The binder covers a surface of a bacterial DUF559 domain-containing protein where hydrophobic side chains from strands and helices meet, bordered by asparagines and charged residues. Nothing here has been tested in an assay: the structures and all effects on binding are a model's predictions.

Target sequence: MKFRRQYPLGKYVIDFICLEKKLIIEIDGSQHKEANRESYDLERSRFLENLGFKVLRFWNDEINNNLDGVFLKIDEVVESI

Starting minibinder, 67 residues: QPSLLETARRYKRKQRRKRRRIKRQARSPAARARVRAKINRLNTNIIRKALAARGLIDDDEDEDDDQ

At the start, the binder's second helix sets T44, I46, I47, A50 and L51 against a patch that includes target F3, F16, I27, L67 and F71. Binder N43 hydrogen-bonds to target N60 and N64, and the loop after the helix runs along the target's N-terminal residues. All edits are to the binder.

Q: What do N40→A, G55→M and D59→W do to the starting design?

A: They are predicted to weaken binding and are dropped. Binder N40 and G55 only graze the target, whereas loop residue D59 makes a salt bridge with target R5 that tryptophan cannot form. That loss may matter, but the candidate cannot be placed reliably on the target.

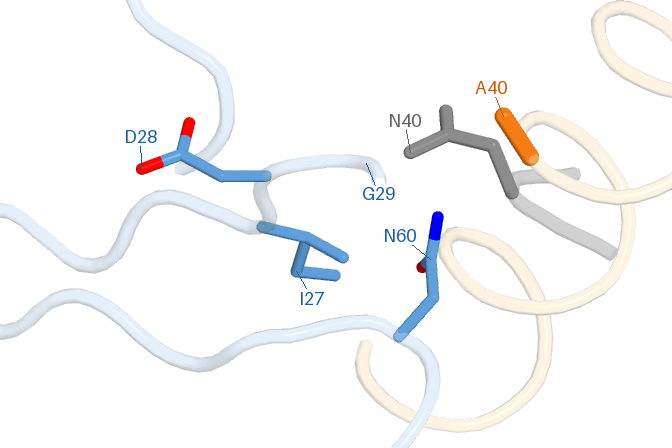
N40→A beside target I27, D28, G29 and N60, with the old side chain gray, the new one orange and target residues blue. In every panel, a dashed line is a polar contact in that particular model; the text goes by what most predictions agree on, which may be fewer bonds.

Q: How about N40→K with N43→V?

A: The pair is computed to be unfavorable and is not kept. Valine's side chain cannot replace binder N43's hydrogen bonds to target N60 and N64, and lysine adds a long, charged side chain nearby. The modelled complex is too uncertain to say which matters.

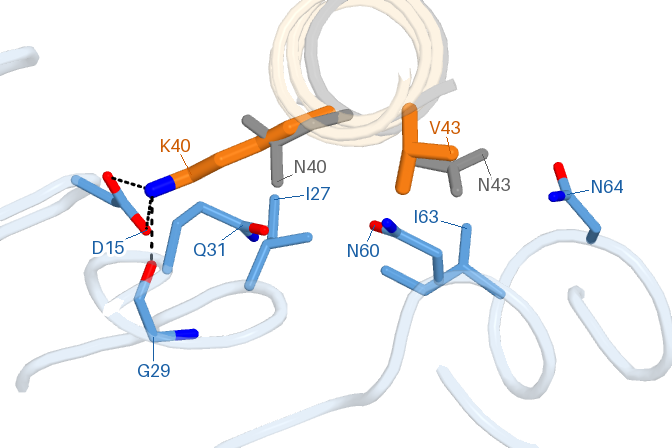
N43→V and N40→K near target I27, Q31, N60, I63 and N64.

Q: What follows from I39→W, R48→E and L51→G?

A: Binding is predicted to weaken, so the starting design stays. Glutamate might relieve repulsion between binder R48 and target R5, but glycine removes the leucine resting on target F3 and F16 and tends to loosen helices. No dependable structure shows how the new residues sit.

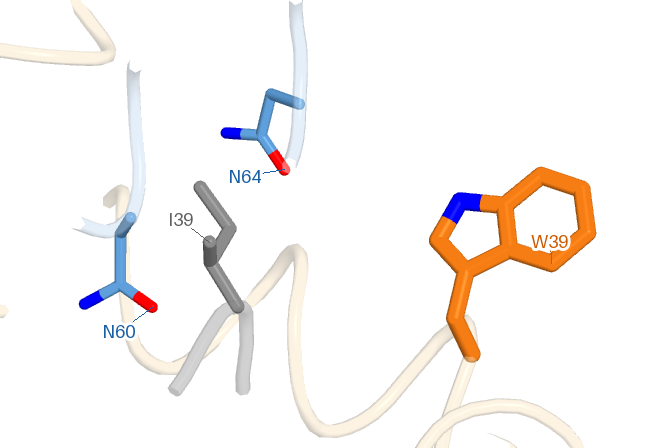
I39→W, laid onto the earlier design's pose, beside target N60 and N64.

Q: What does R54→N do on its own?

A: It is predicted to strengthen binding greatly, giving a new best design so far. Binder R54, on the second helix, forms a salt bridge with target D75, while asparagine makes no lasting contact. Meanwhile the first helix gains contacts: binder L5 meets target F71, R9 pairs with target D68, and K12 hydrogen-bonds to the backbone of target I63. Some hydrophobic contacts elsewhere lapse, but the shorter side chain may let the first helix settle against the target.

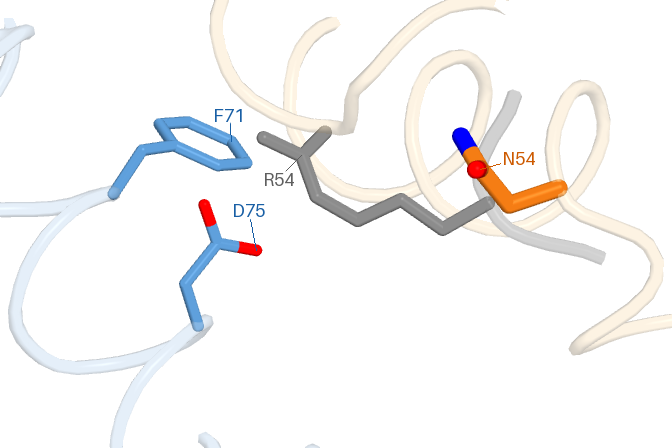
R54→N with target F71 and D75.

Q: What happens with N43→M and E61→R?

A: This candidate is computed to be favorable, and both edits are carried forward. Methionine trades hydrogen bonds for packing against target N60, I63 and N64, and binder N40 gains a hydrogen bond to the backbone of target I27. Loop position 61 only skims target R5 before and after, so methionine seems the likelier contributor, though it is not tested alone.

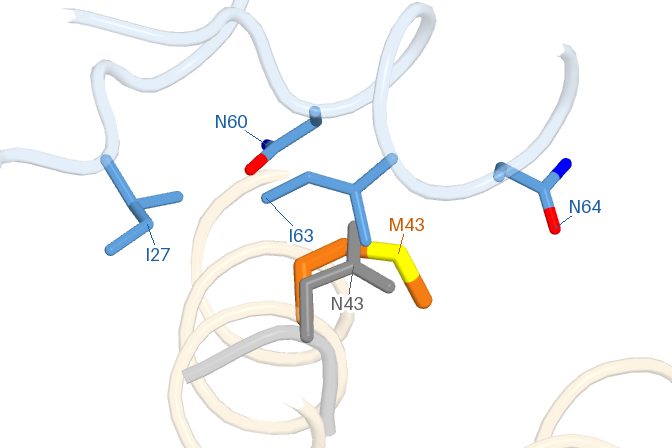
N43→M among target I27, N60, I63 and N64.

Q: And D60→N, in the binder's loop?

A: Predicted binding is essentially unchanged, and the edit is not adopted. The aspartate only brushes target R5 and the asparagine has no consistent partner, suggesting that this charge contributes little.

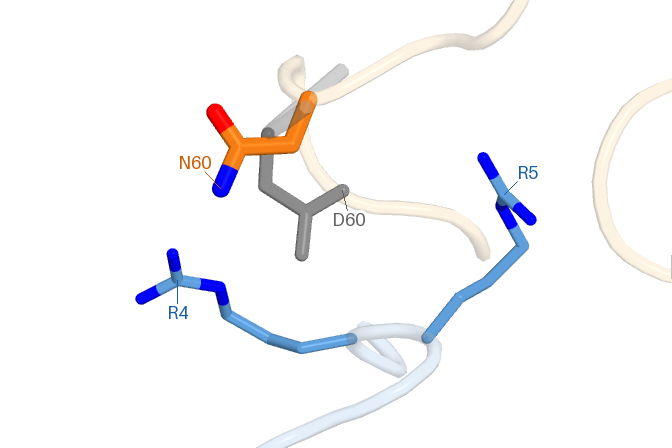
D60→N near target R4 and R5.

Q: How do L5→R, R19→L and M43→N fare?

A: They are predicted to weaken binding sharply and are discarded. Arginine at binder position 5 keeps target F71 but exchanges target L67 and D68 for L72, placing a charge among hydrophobic residues. Binder position 19 loses its hydrogen bond to target N64, while N43 recovers its original bonds. The blame cannot be assigned to one edit.

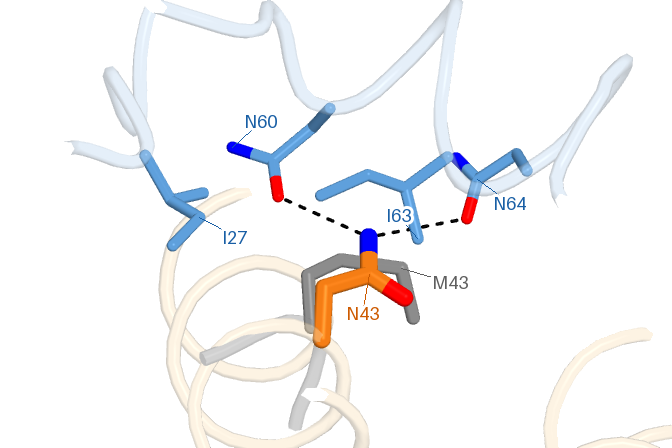
M43→N among target I27, N60, I63 and N64.

Q: What about R19→E, I39→R and I46→K?

A: The set is computed to be highly unfavorable and is left behind. Binder I39 and I46 lie against target N60 and I63 respectively, and partly burying charges there is probably costly. Binder R19's hydrogen bond to target N64 is also at risk, although the new arrangement is unresolved.

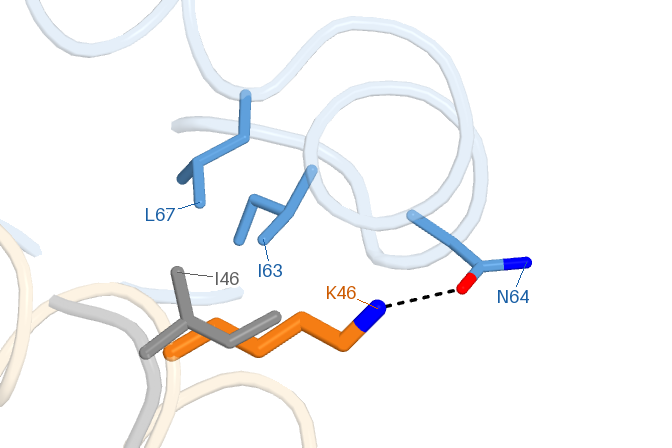
I46→K beside target I63, N64 and L67.

Q: What comes of R9→W, M43→A and I46→F?

A: Binding is predicted to weaken greatly, so none is kept. Tryptophan cannot maintain binder R9's salt bridge with target D68, and alanine offers target N60, I63 and N64 much less surface than methionine. Without a trustworthy complex, the phenylalanine's fit cannot be judged.

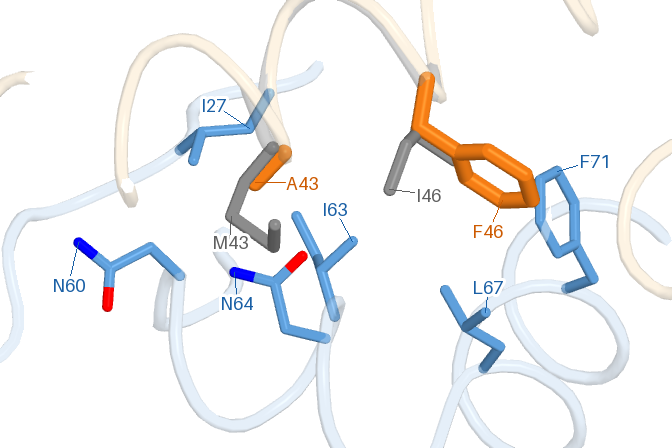
M43→A and I46→F with target N60, I63, N64, L67 and F71.

Q: How does a candidate with A8→L, R19→Q and R61→K compare?

A: It is computed to be strongly unfavorable and is set aside. Binder A8 fits against target L67 and F71, whereas leucine contacts only F71, and binder L5 loses target L67 and D68. The extra bulk may displace the first helix. Glutamine also fails to keep binder R19's hydrogen bond to target N64.

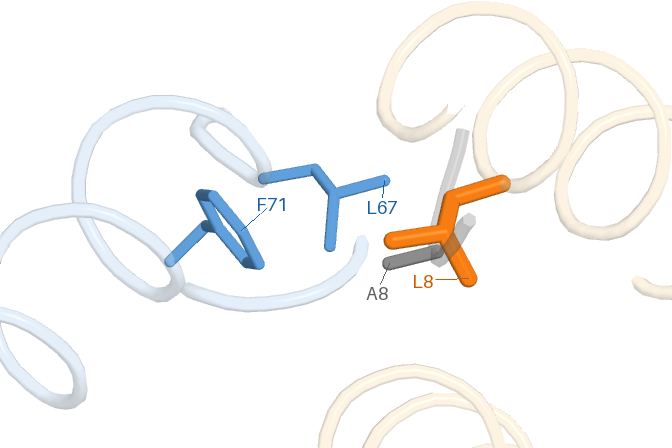
A8→L beside target L67 and F71.

Q: What do Q15→Y, M43→N and I46→F do together?

A: They are predicted to strengthen binding, and this becomes the best design so far. Where binder Q15 has no regular partner, tyrosine hydrogen-bonds to target N64 and leans on target L67. Binder position 46 shifts from target I63 to L67 and F71, suitable neighbors for an aromatic ring, and N43 again bonds to target N60 and N64. Both M43→N and I46→F appear in earlier losing candidates, so a combination's result need not apply to each edit.

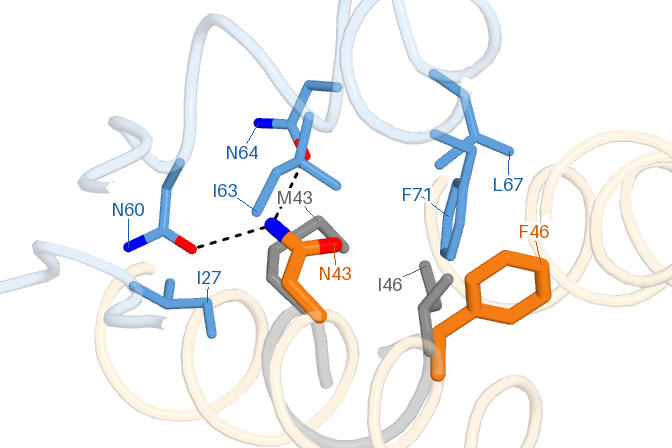
M43→N and I46→F with target N60, I63, N64, L67 and F71.

Q: What is the effect of F46→I, A52→V and D62→E?

A: They are predicted to weaken binding substantially and are rejected. Isoleucine still reaches target L67 and F71, but binder Y15 loses target N64 and L67, so the larger ring may help position the first helix. Loop position 62 also loses its salt bridge with target R5, another possible cause. Binder position 52 has no stable contact either way.

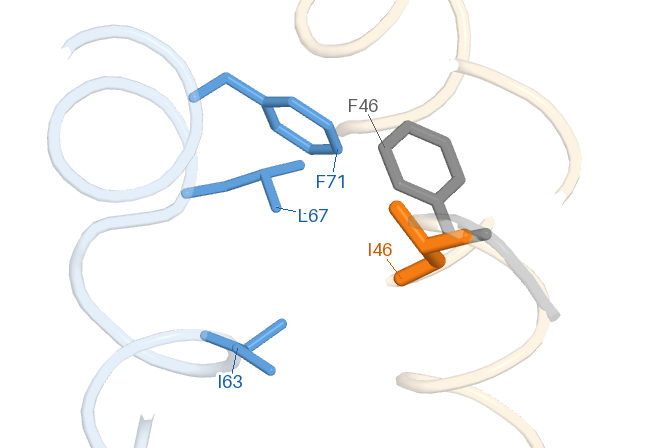
F46→I near target I63, L67 and F71.

Q: Where do L5→K, L56→F and E63→R lead?

A: The combination is computed to be unfavorable and goes no further. Phenylalanine adds contacts with target F3 and V78, but binder position 5 loses target L72, and binder R9 loses its salt bridge with target D68. The lysine, also beside that aspartate, may disturb the pairing. Binder position 63 stays unengaged.

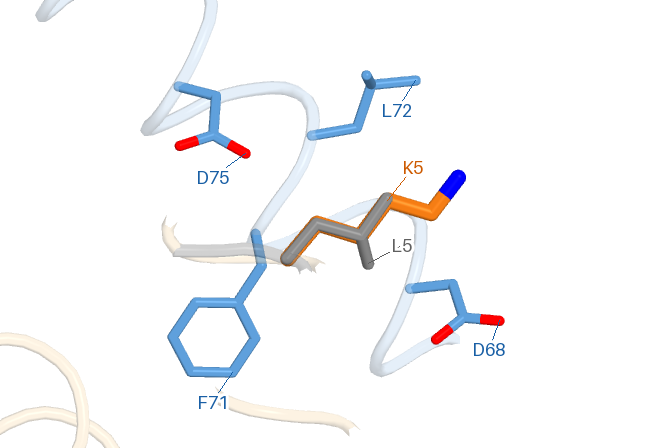
L5→K among target D68, F71, L72 and D75.

Q: What about R13→K, R19→L and A50→V?

A: Binding is predicted to strengthen, and all three edits are retained. Valine presents more hydrophobic surface than alanine to target F71, which may help. Leucine stays against target N64 while giving up arginine's hydrogen bond to its backbone, and binder position 13 has no persistent contact. The contacts do not single out a cause.

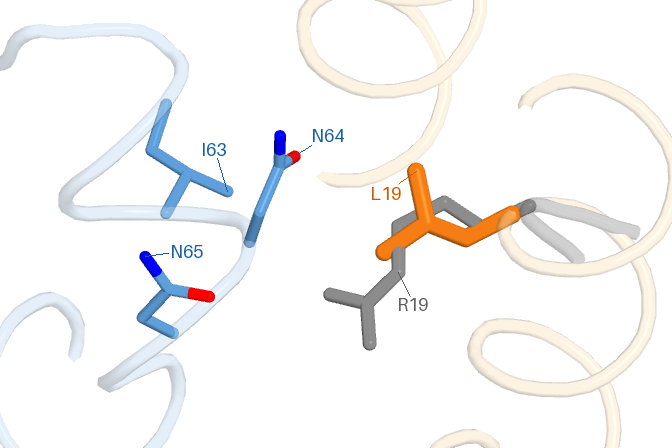
R19→L beside target I63, N64 and N65.

Q: How do L4→G, L5→Y and R48→F turn out?

A: They are computed to be very unfavorable and are dropped. Binder L4 and L5 together cover target D68, F71, I74 and D75, and their backbones hydrogen-bond to target D75; neither replacement holds on to the target. Phenylalanine keeps binder R48's contacts with target R5 and F16 without the charge repulsion, so the damage more plausibly lies in the first helix.

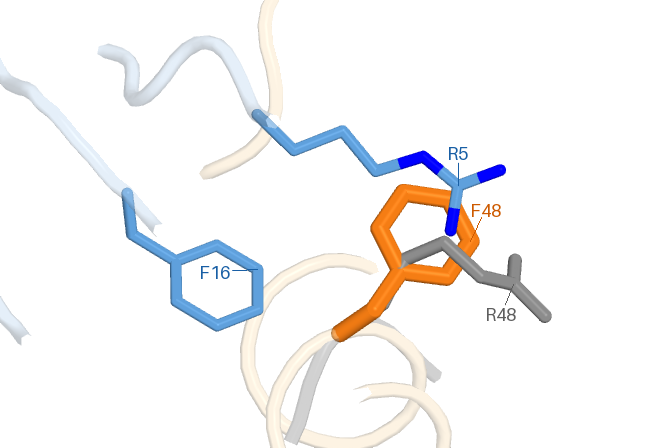
R48→F with target R5 and F16.

Q: What happens with A8→G and I47→N?

A: The pair is predicted to weaken binding severely, leaving the best design so far in place. Binder I47 nestles among target F16, I27 and F71, where a polar amide would be poorly matched, and glycine removes the methyl group touching target F71. The candidate's position on the target is uncertain.

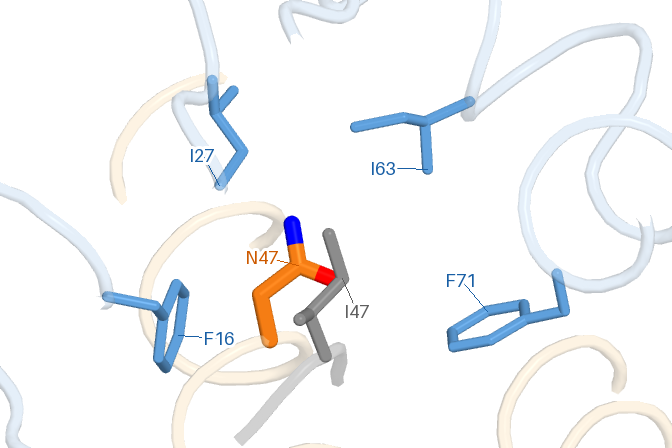
I47→N, laid onto the earlier design's pose, among target F16, I27, I63 and F71.

Q: And A8→G by itself?

A: It is computed to be roughly neutral and is not adopted. Glycine hardly reaches target F71 and binder L5 loses that contact, but binder L4 picks it up. This points to I47→N as the main liability in the preceding pair.

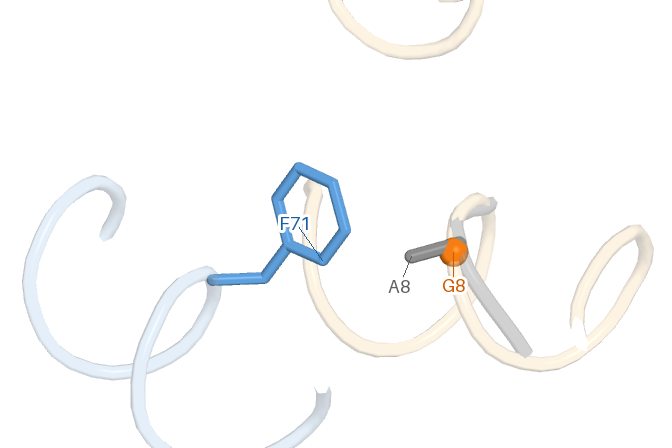
A8→G beside target F71.

The best design overall carries R13→K, Q15→Y, R19→L, I46→F, A50→V, R54→N and E61→R, with position 43 back at asparagine. Its interface is modelled with confidence, and it is predicted to bind far more strongly than the starting design.

Final sequence: QPSLLETARRYKKKYRRKLRRIKRQARSPAARARVRAKINRLNTNFIRKVLAANGLIDDDRDEDDDQ

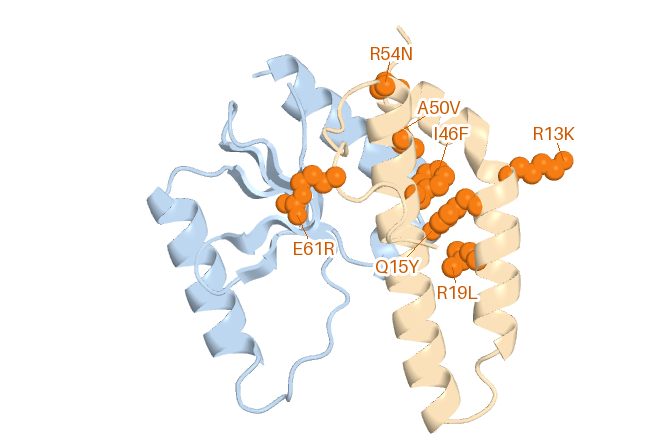
The final complex, with the target pale blue, the binder pale orange and side chains that differ from the start as orange spheres.

The predictions favor a hydrophobic face on the binder's second helix: I47 against target F16, I27 and F71, aromatic F46 against target L67 and F71, V50 on target F71, and L51 on target F3 and F16. At binder position 54 they prefer asparagine to arginine, despite the lost salt bridge.

On the first helix they favor leucines at 4 and 5, a small residue at 8, positive R9 and K12 facing target D68, and Y15 spanning target N64 and L67. Binder N43 supplies hydrogen bonds to target N60 and N64, though methionine is also accommodated. In the loop, binder L56 and D58 pair through their backbones with target F3, and D58 forms a salt bridge with target R4.

The clearest thing to avoid, by these predictions, is a polar side chain like asparagine at binder position 47. On the less direct evidence of combined edits, they also disfavor positive charges at 5, 39 and 46, added bulk at 8, and glycine in place of the leucines at 4 and 51.